Recognition of a helical surface on an Rrf2 family protein

A tryptophan, flanked by two alanines, is the most distinctive residue of the site considered here, a largely helical surface on a putative bacterial DNA-binding protein of the Rrf2 family. The starting binder is a 72-residue minibinder that meets it with two helices. All structures and binding effects described here are computed predictions, not laboratory observations.

Target sequence: MRLEITQRADLAVRALVVLHRAPTRLKSVDLAAALGTTAGFVPQVMGPLVREGWVRSVPGPTGGYEPVRDIDALNVLDVVEAVDGPTDSGRCVVADRPCAATEPCALHVAWGRARRELVTSLKTMSVGALAVTT

Starting binder: SSASSYSREYLRKLLKRTARISRIFQEELEKLARDDDGGGDDNDRNRRAFRRVLRILDKQMRRYRRKLDLLN

The two are predicted to dock like this:
């Protein structure tokens, strides 16, 4: 189990917040500076967000990235799953094998509770609310 | 560096979530200590795995706290 979201998913959440607050669209270099990453990595972060229709990539010398959709409707889980895919693997993390459905180990119980807490927490973290508070 | 790109509220939410998950693992570890029924090797393996997870979560929480301190 991953007990945290990936670096790419984390950057994607923060990119949406940065773009929502920005007065103008941002070029890759400016977005990278705001995120603390490289300009070369920005397209990998932004690609899933563009595909989902949350961000638009505008070409040319006055271009850059800008938000398209009201991000108040987005939660952090939406972003994480767009970037990394669904969070449920069905495998026991420590044993690296399918957990027996009829005799789950103690670690399976803790893992299930932790996964539900992670999912619930990410669903309740509104990207719009994060954009307002600084 | 990268700490300047985090909002204070985002880091607080991440820290709170990680603390709740840590409490879940602590509770399940305590149940293992109470339910010792002679499965020694499996129980020992489970306890070591729980402690490893708890150390990882504690390291994460310390990292988030440091980032919050930098945003002062």
């Amino acid at each position: 189990m991953r007990l945290e979201i990936t670096q790419r998913a984390d950057l994607a959440v923060r990119a949406l917040v940065v773009l929502h607050r920005a007065p103008t669209r941002l070029k890759s270099v400016d977005l990278a500076a705001a995120l603390g990453t490289t300009a070369g990595f920005v397209p990998q972060v932004m690609g899933p967000l563009v595909r989902e229709g949350w961000v638009r990539s505008v070409p040319g010398p006055t271009g850059g990235y800008e938000p398209v959709r009201d991000i108040d409707a987005l939660n952090v889980l939406d972003v994480v799953e767009a970037v990394d895919g669904p969070t449920d693997s069905g495998r026991c993390v420590v044993a690296d094998r399918p957990c027996a459905a009829t005799e789950p180990c103690a670690l399976h119980v803790a893992w299930g509770r932790a996964r539900r807490e992670l999912v619930t927490s990410l669903k309740t973290m509104s990207v719009g609310a994060l954009a307002v508070t600084t | 560096s990268s700490a300047s790109s985090y909002s204070r509220e985002y880091l607080r939410k991440l820290l709170k979530r990680t603390a709740r998950i840590s409490r879940i693992f602590q509770e399940e570890l305590e149940k293992l200590a109470r339910d010792d029924d002679g499965g020694g090797d499996d129980n020992d393996r489970n306890r070591r795995a729980f402690r490893r997870v708890l150390r990882i979560l504690d390291k994460q929480m310390r990292r988030y706290r440091r980032k919050l301190d930098l945003l002062n």

Every substitution is in the binder. Each variant is compared with the baseline, the best design up to that point, and its substitutions are dropped unless it becomes the new baseline.

The first variant combines E9->S and Y10->R in the first helix and is predicted to impair binding severely. In the starting design, E9 only grazes the target, while Y10 hydrogen-bonds to target D10 and rests against target V13, R14, M125 and L130. The variant cannot be placed reliably on the target. Loss of a ring that serves both polar and nonpolar partners is a plausible cause, although position 9 changes too.

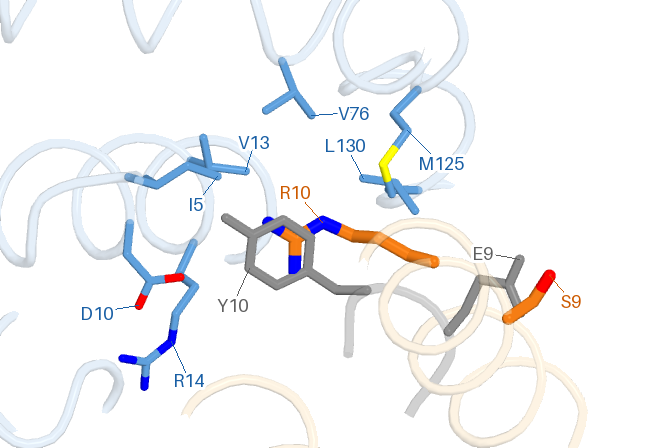
Y10->R and E9->S near target D10, V13, R14 and L130, with old side chains in gray, new ones in orange and target residues in blue. These views use one predicted model apiece and draw its polar contacts as dashes; the description keeps to bonds found in a majority of the models.

Together, Y6->R, Y10->F and K13->Q are predicted to destabilize the complex greatly. Both binder tyrosines hydrogen-bond to target D10 in the baseline, and K13 lies against target M125. No dependable binding mode emerges. Phenylalanine keeps the ring at position 10 but lacks the hydroxyl, so removing both tyrosine bonds at once may contribute.

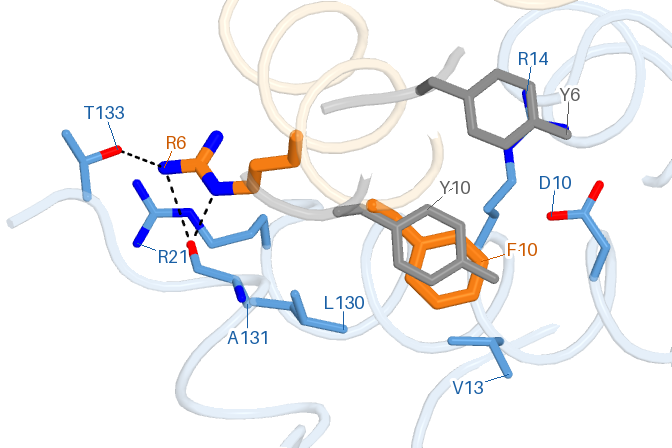
Y10->F and Y6->R with target D10, V13, R14 and L130.

With F25->H and F50->E, the prediction is a large impairment of binding. These phenylalanines, one from each helix, share a nonpolar patch: F25 covers target L107, A110, W111 and A114, and F50 covers target A106, L107 and A110. The variant's position is uncertain. Polar and charged groups would probably give up water here with little in return.

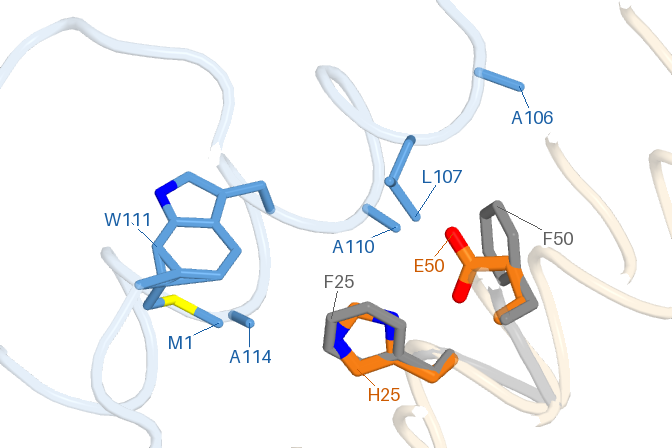
F25->H and F50->E, laid onto the earlier pose, with target A106, L107, A110 and W111.

S5->R paired with F50->W is also predicted to impair binding heavily. Binder S5 hydrogen-bonds to target R14 and touches target L35, far from the patch under F50. Again there is no trustworthy arrangement to inspect. Tryptophan may be too bulky for the place phenylalanine occupies, but this pair does not separate the two effects.

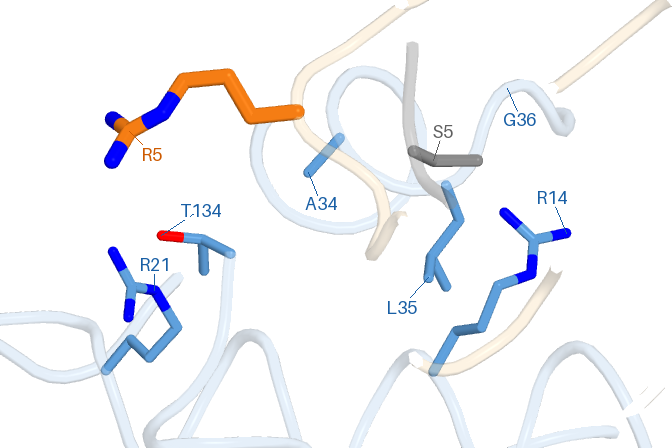
S5->R, laid onto the earlier pose, with target R14, A34 and L35.

A variant carrying Y10->L, E28->R and F50->L is predicted to be far less stable in complex with the target. The leucines remove two rings and the hydrogen bond from position 10 to target D10. Arginine puts a positive charge where binder E28 forms a salt bridge with target R113. Any of these could explain why the binder finds no well-defined seat.

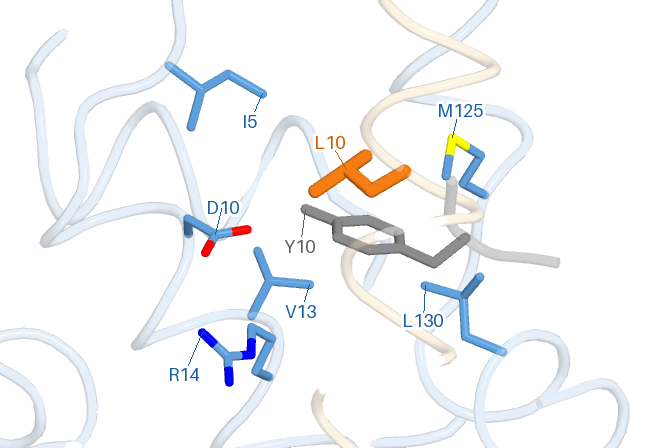
Y10->L with target D10, V13, R14, M125 and L130.

K13->F alone is predicted to improve binding. Where lysine touches only target M125, the ring lies against target S121, L122 and M125. Nearby, binder Y10 loses its contact with M125, binder E9 gains one, and binder I21 reaches target L118. A broad nonpolar face appears to suit this mostly hydrophobic spot better than a flexible, charged chain. This variant becomes the baseline.

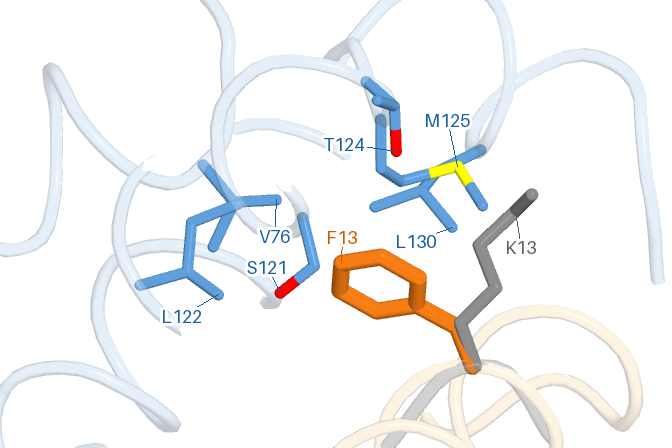
K13->F with target S121, L122 and M125.

Adding E9->R and I56->H is predicted to stabilize the complex. Glutamate at position 9 rests on target M125 and T133, whereas arginine lies along M125 and L130 and hydrogen-bonds to the backbone of target A129. In the second helix, I56 has no lasting contact, but histidine touches target E4 and hydrogen-bonds to it. Either new bond may contribute, and both substitutions pass into the baseline.

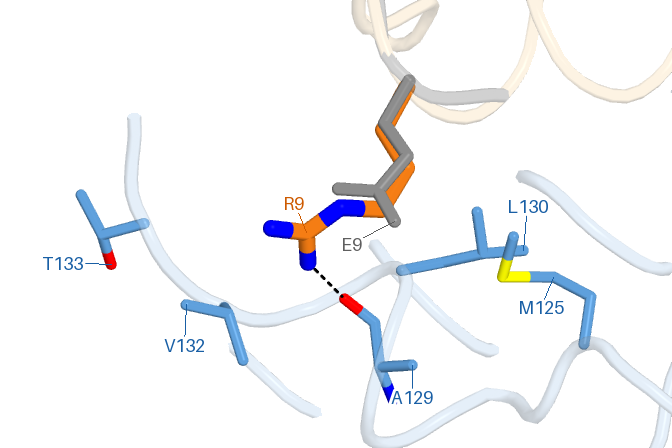
E9->R with target M125, A129, L130 and T133.

The single substitution I21->M is predicted to impair binding. In the current baseline, this isoleucine in the middle of the first helix touches target L3 and L118. Methionine keeps only L3. Since both side chains are nonpolar, the difference probably lies in shape, with the compact, branched isoleucine fitting better against the two leucines.

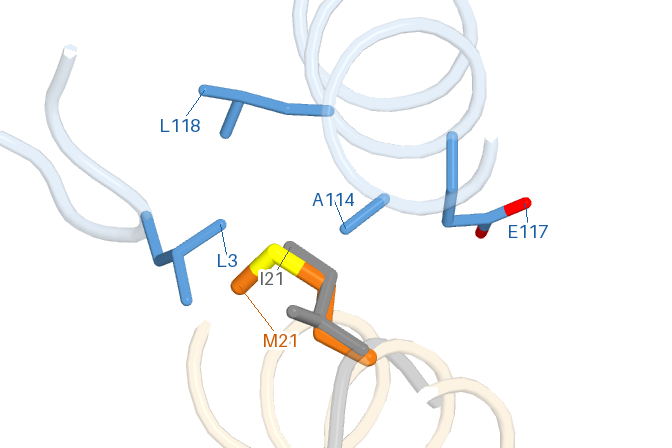
I21->M with target L3, A114, E117 and L118.

A large destabilization is predicted for F25->Y with F50->L. Tyrosine keeps the contacts of F25 with target L3, A110, W111 and A114. Leucine holds target L107 but loses A106 and A110, and neighboring binder A49 also leaves L107. The thinner coverage points toward position 50, although a cost for burying the new hydroxyl at position 25 cannot be excluded.

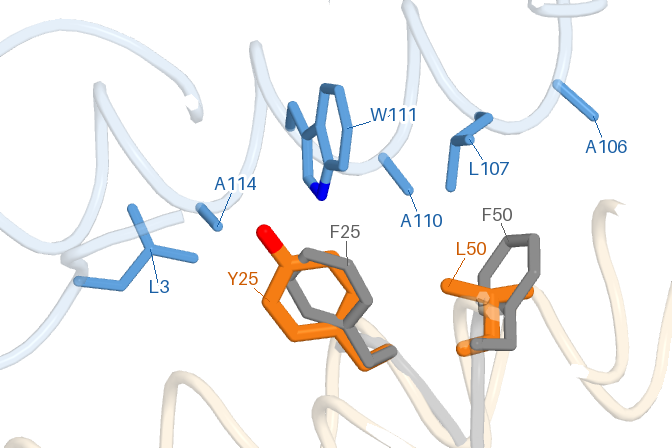
F25->Y and F50->L with target A106, L107, A110, W111 and A114.

R9->K with R45->G leaves predicted binding essentially unchanged, and the baseline stands. Lysine preserves the hydrogen bond to the backbone of target A129 and the contact with M125, while trading L130 for A129 as a packing partner. Binder R45 only brushes target V94, so glycine has little to lose. Binder A49 again leaves target L107, evidently at little cost. Either long, basic side chain seems able to serve at position 9.

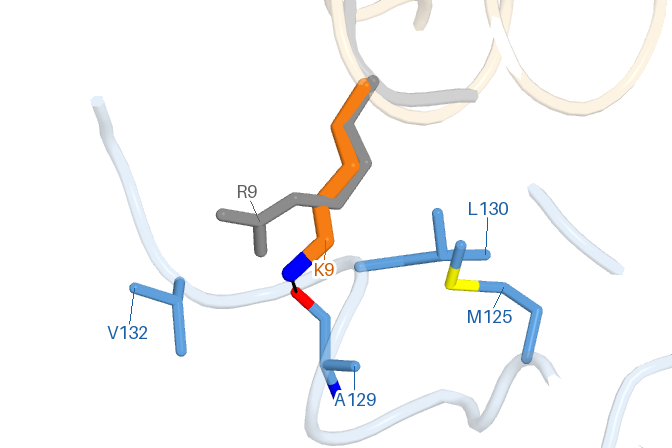
R9->K with target M125, A129 and L130.

Y6->H, Y10->N and F13->E are together predicted to impair binding severely. They replace both tyrosines bonded to target D10 and put a carboxylate where the F13 ring meets target V76, S121, L122 and M125. The binder can no longer be positioned with confidence, probably because so much nonpolar surface disappears from one stretch of helix.

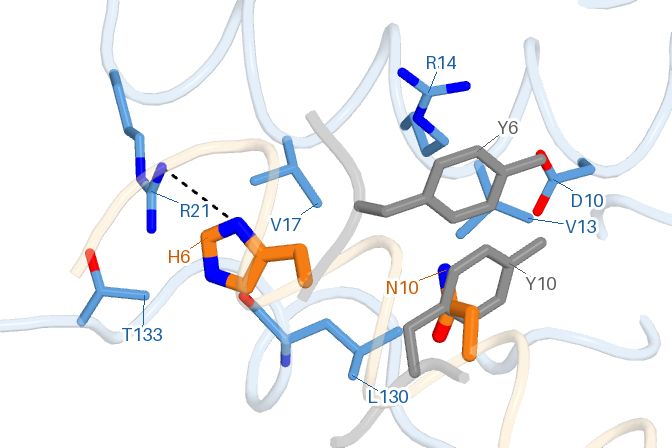
Y10->N and Y6->H with target D10, V13, R14 and L130.

The charge reversal E27->R is predicted to destabilize the complex. Glutamate, late in the first helix, forms a salt bridge with target R113, while arginine makes no persistent target contact. Binder A49 also slips off target L107. The lost ion pair is the simplest explanation, perhaps compounded by repulsion, since binder K31 already places a positive charge near R113.

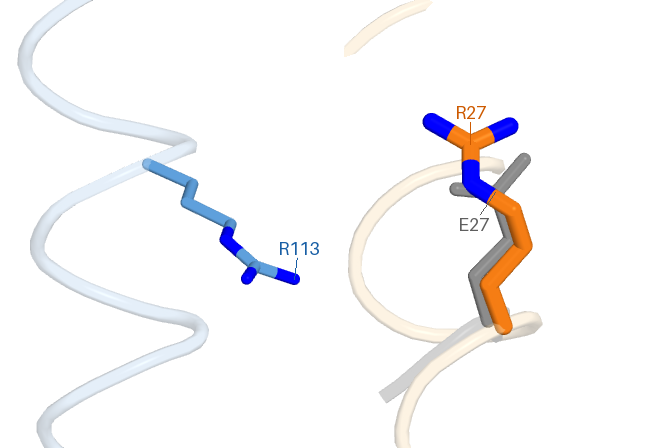
E27->R with target R113.

Binding is predicted to be impaired by the combination of R17->H, E28->P and Q60->M. Binder R17 hydrogen-bonds to the backbone of target L3 and lies against target L118, S121 and L122. Histidine bonds to S121 instead and loses L122. Proline gives up the salt bridge to target R113 and may distort the helix, while methionine touches target E4 as glutamine does. Binder I21 also loses target L118, so the penalty has several possible sources.

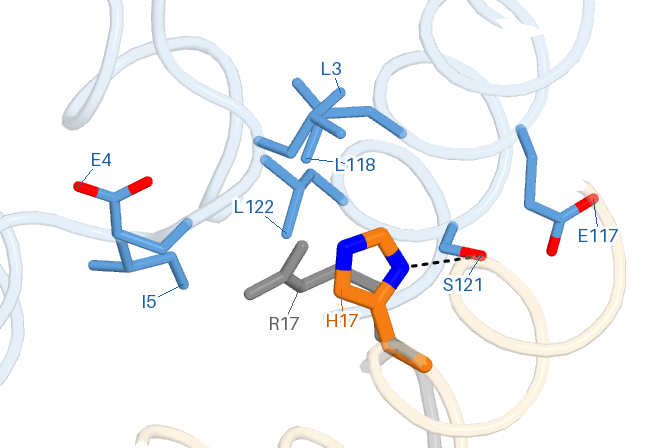
R17->H with target L3, L118, S121 and L122.

F13->Y, E28->Q and V53->D are predicted to destabilize the complex greatly. The variant has no reliable docked arrangement, so explanations rest on the baseline. Tyrosine brings a hydroxyl toward target V76 and L122, glutamine removes a charge paired with target R113, and aspartate adds one where binder V53 skims target L3. Each could be unfavorable, and none is tested alone.

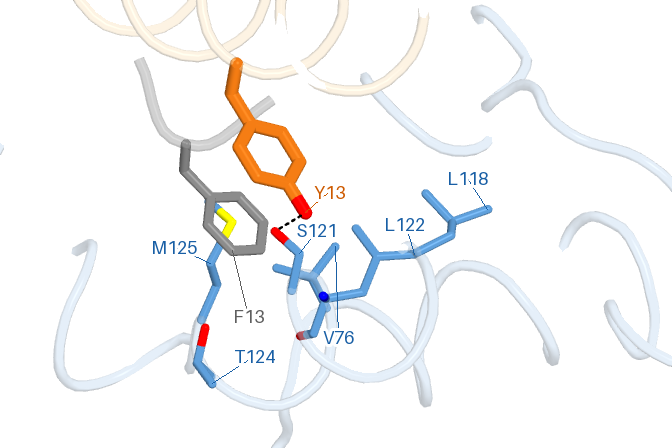
F13->Y with target V76, S121, L122 and M125.

For S5->D, F13->N and I21->L, the predicted impairment of binding is large. Aspartate loses the hydrogen bonds that S5 makes to target R14 and the backbone of target A34. Asparagine retains only target M125 from the patch under F13. Leucine keeps target L3 but exchanges L118 for A114 and E117. Binder Y6 and R9 also lose some packing, suggesting a loosening along much of the first helix.

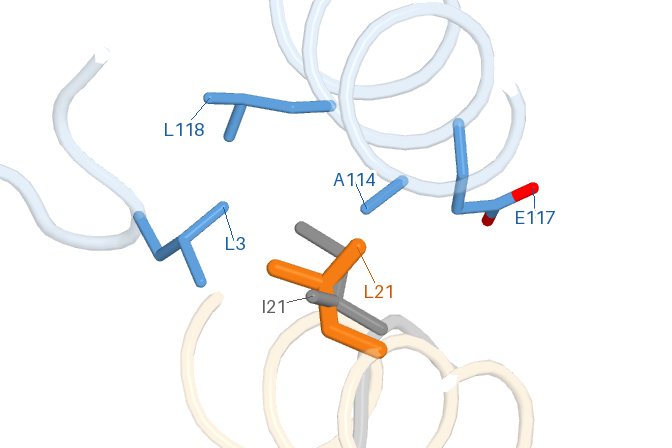
I21->L with target L3, A114, E117 and L118.

Replacing two rings through F13->I and F50->L is predicted to destabilize the complex sharply. Isoleucine reaches only target M125, and leucine only target L107. Binder Y6 also loses its hydrogen bond to target D10. Both replacements are hydrophobic, so nonpolar character alone appears insufficient, and the breadth of a ring probably matters at one or both positions.

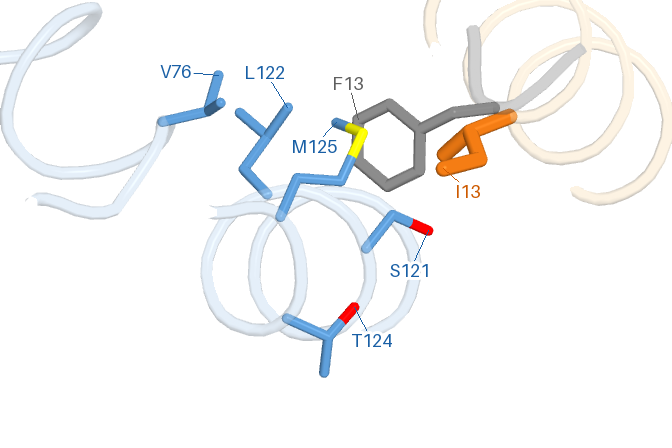
F13->I with target V76, S121, L122 and M125.

S5->R, S7->R and R17->M are jointly predicted to improve binding. Methionine gives up the hydrogen bond to the backbone of target L3 but keeps L118, S121 and L122, without bringing a charge against the leucines. The start of the helix rearranges: R5 bonds to the backbone of target T134 in place of serine's partners R14 and A34, and binder Y6 leaves target D10 and R14 for V17. Binder S2 and R9 gain hydrogen bonds to target R21 and T133, respectively. R7, replacing a serine with little contact, sits near the like charge of target R14, which is unlikely to help. No single substitution can be credited, and all three enter the baseline.

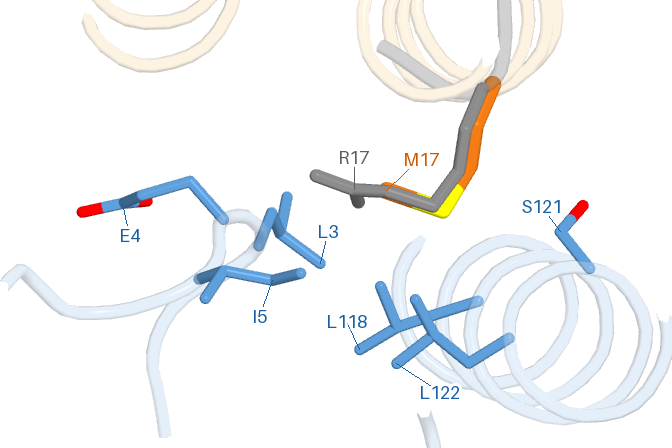
R17->M with target L3, L118, S121 and L122.

That variant is the best design overall. It carries S5->R, S7->R, E9->R, K13->F, R17->M and I56->H, has a confidently modelled interface, and is predicted to bind far better than the starting design.

Final binder: SSASRYRRRYLRFLLKMTARISRIFQEELEKLARDDDGGGDDNDRNRRAFRRVLRHLDKQMRRYRRKLDLLN

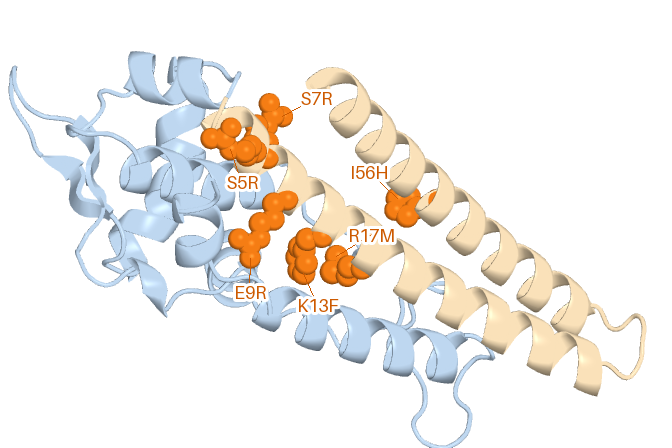
The final complex, with the target in pale blue, the binder in pale orange and side chains that differ from the start as orange spheres.

On this target, the predictions favor a nonpolar stripe along the first helix, supported by the second. Binder position 13 favors phenylalanine against target L122 and M125, and position 21 favors isoleucine over methionine against target L3 and L118, with methionine accommodated between them at position 17. The best designs also keep phenylalanines at 25 and 50 over the patch around target L107, A110 and W111, and tyrosine at 10 bonded to target D10. The evidence for these last three rings comes only from combined substitutions.

Around that stripe, the predictions favor polar groups matched to their partners: an acid at binder position 27, and probably 28, for target R113, arginine or lysine at 9 for the backbone of target A129, and possibly histidine at 56 for target E4. They argue against shrinking the rings at 10, 13, 25 and 50, placing polar or charged groups on the nonpolar patches, and turning further positive charge toward target R113.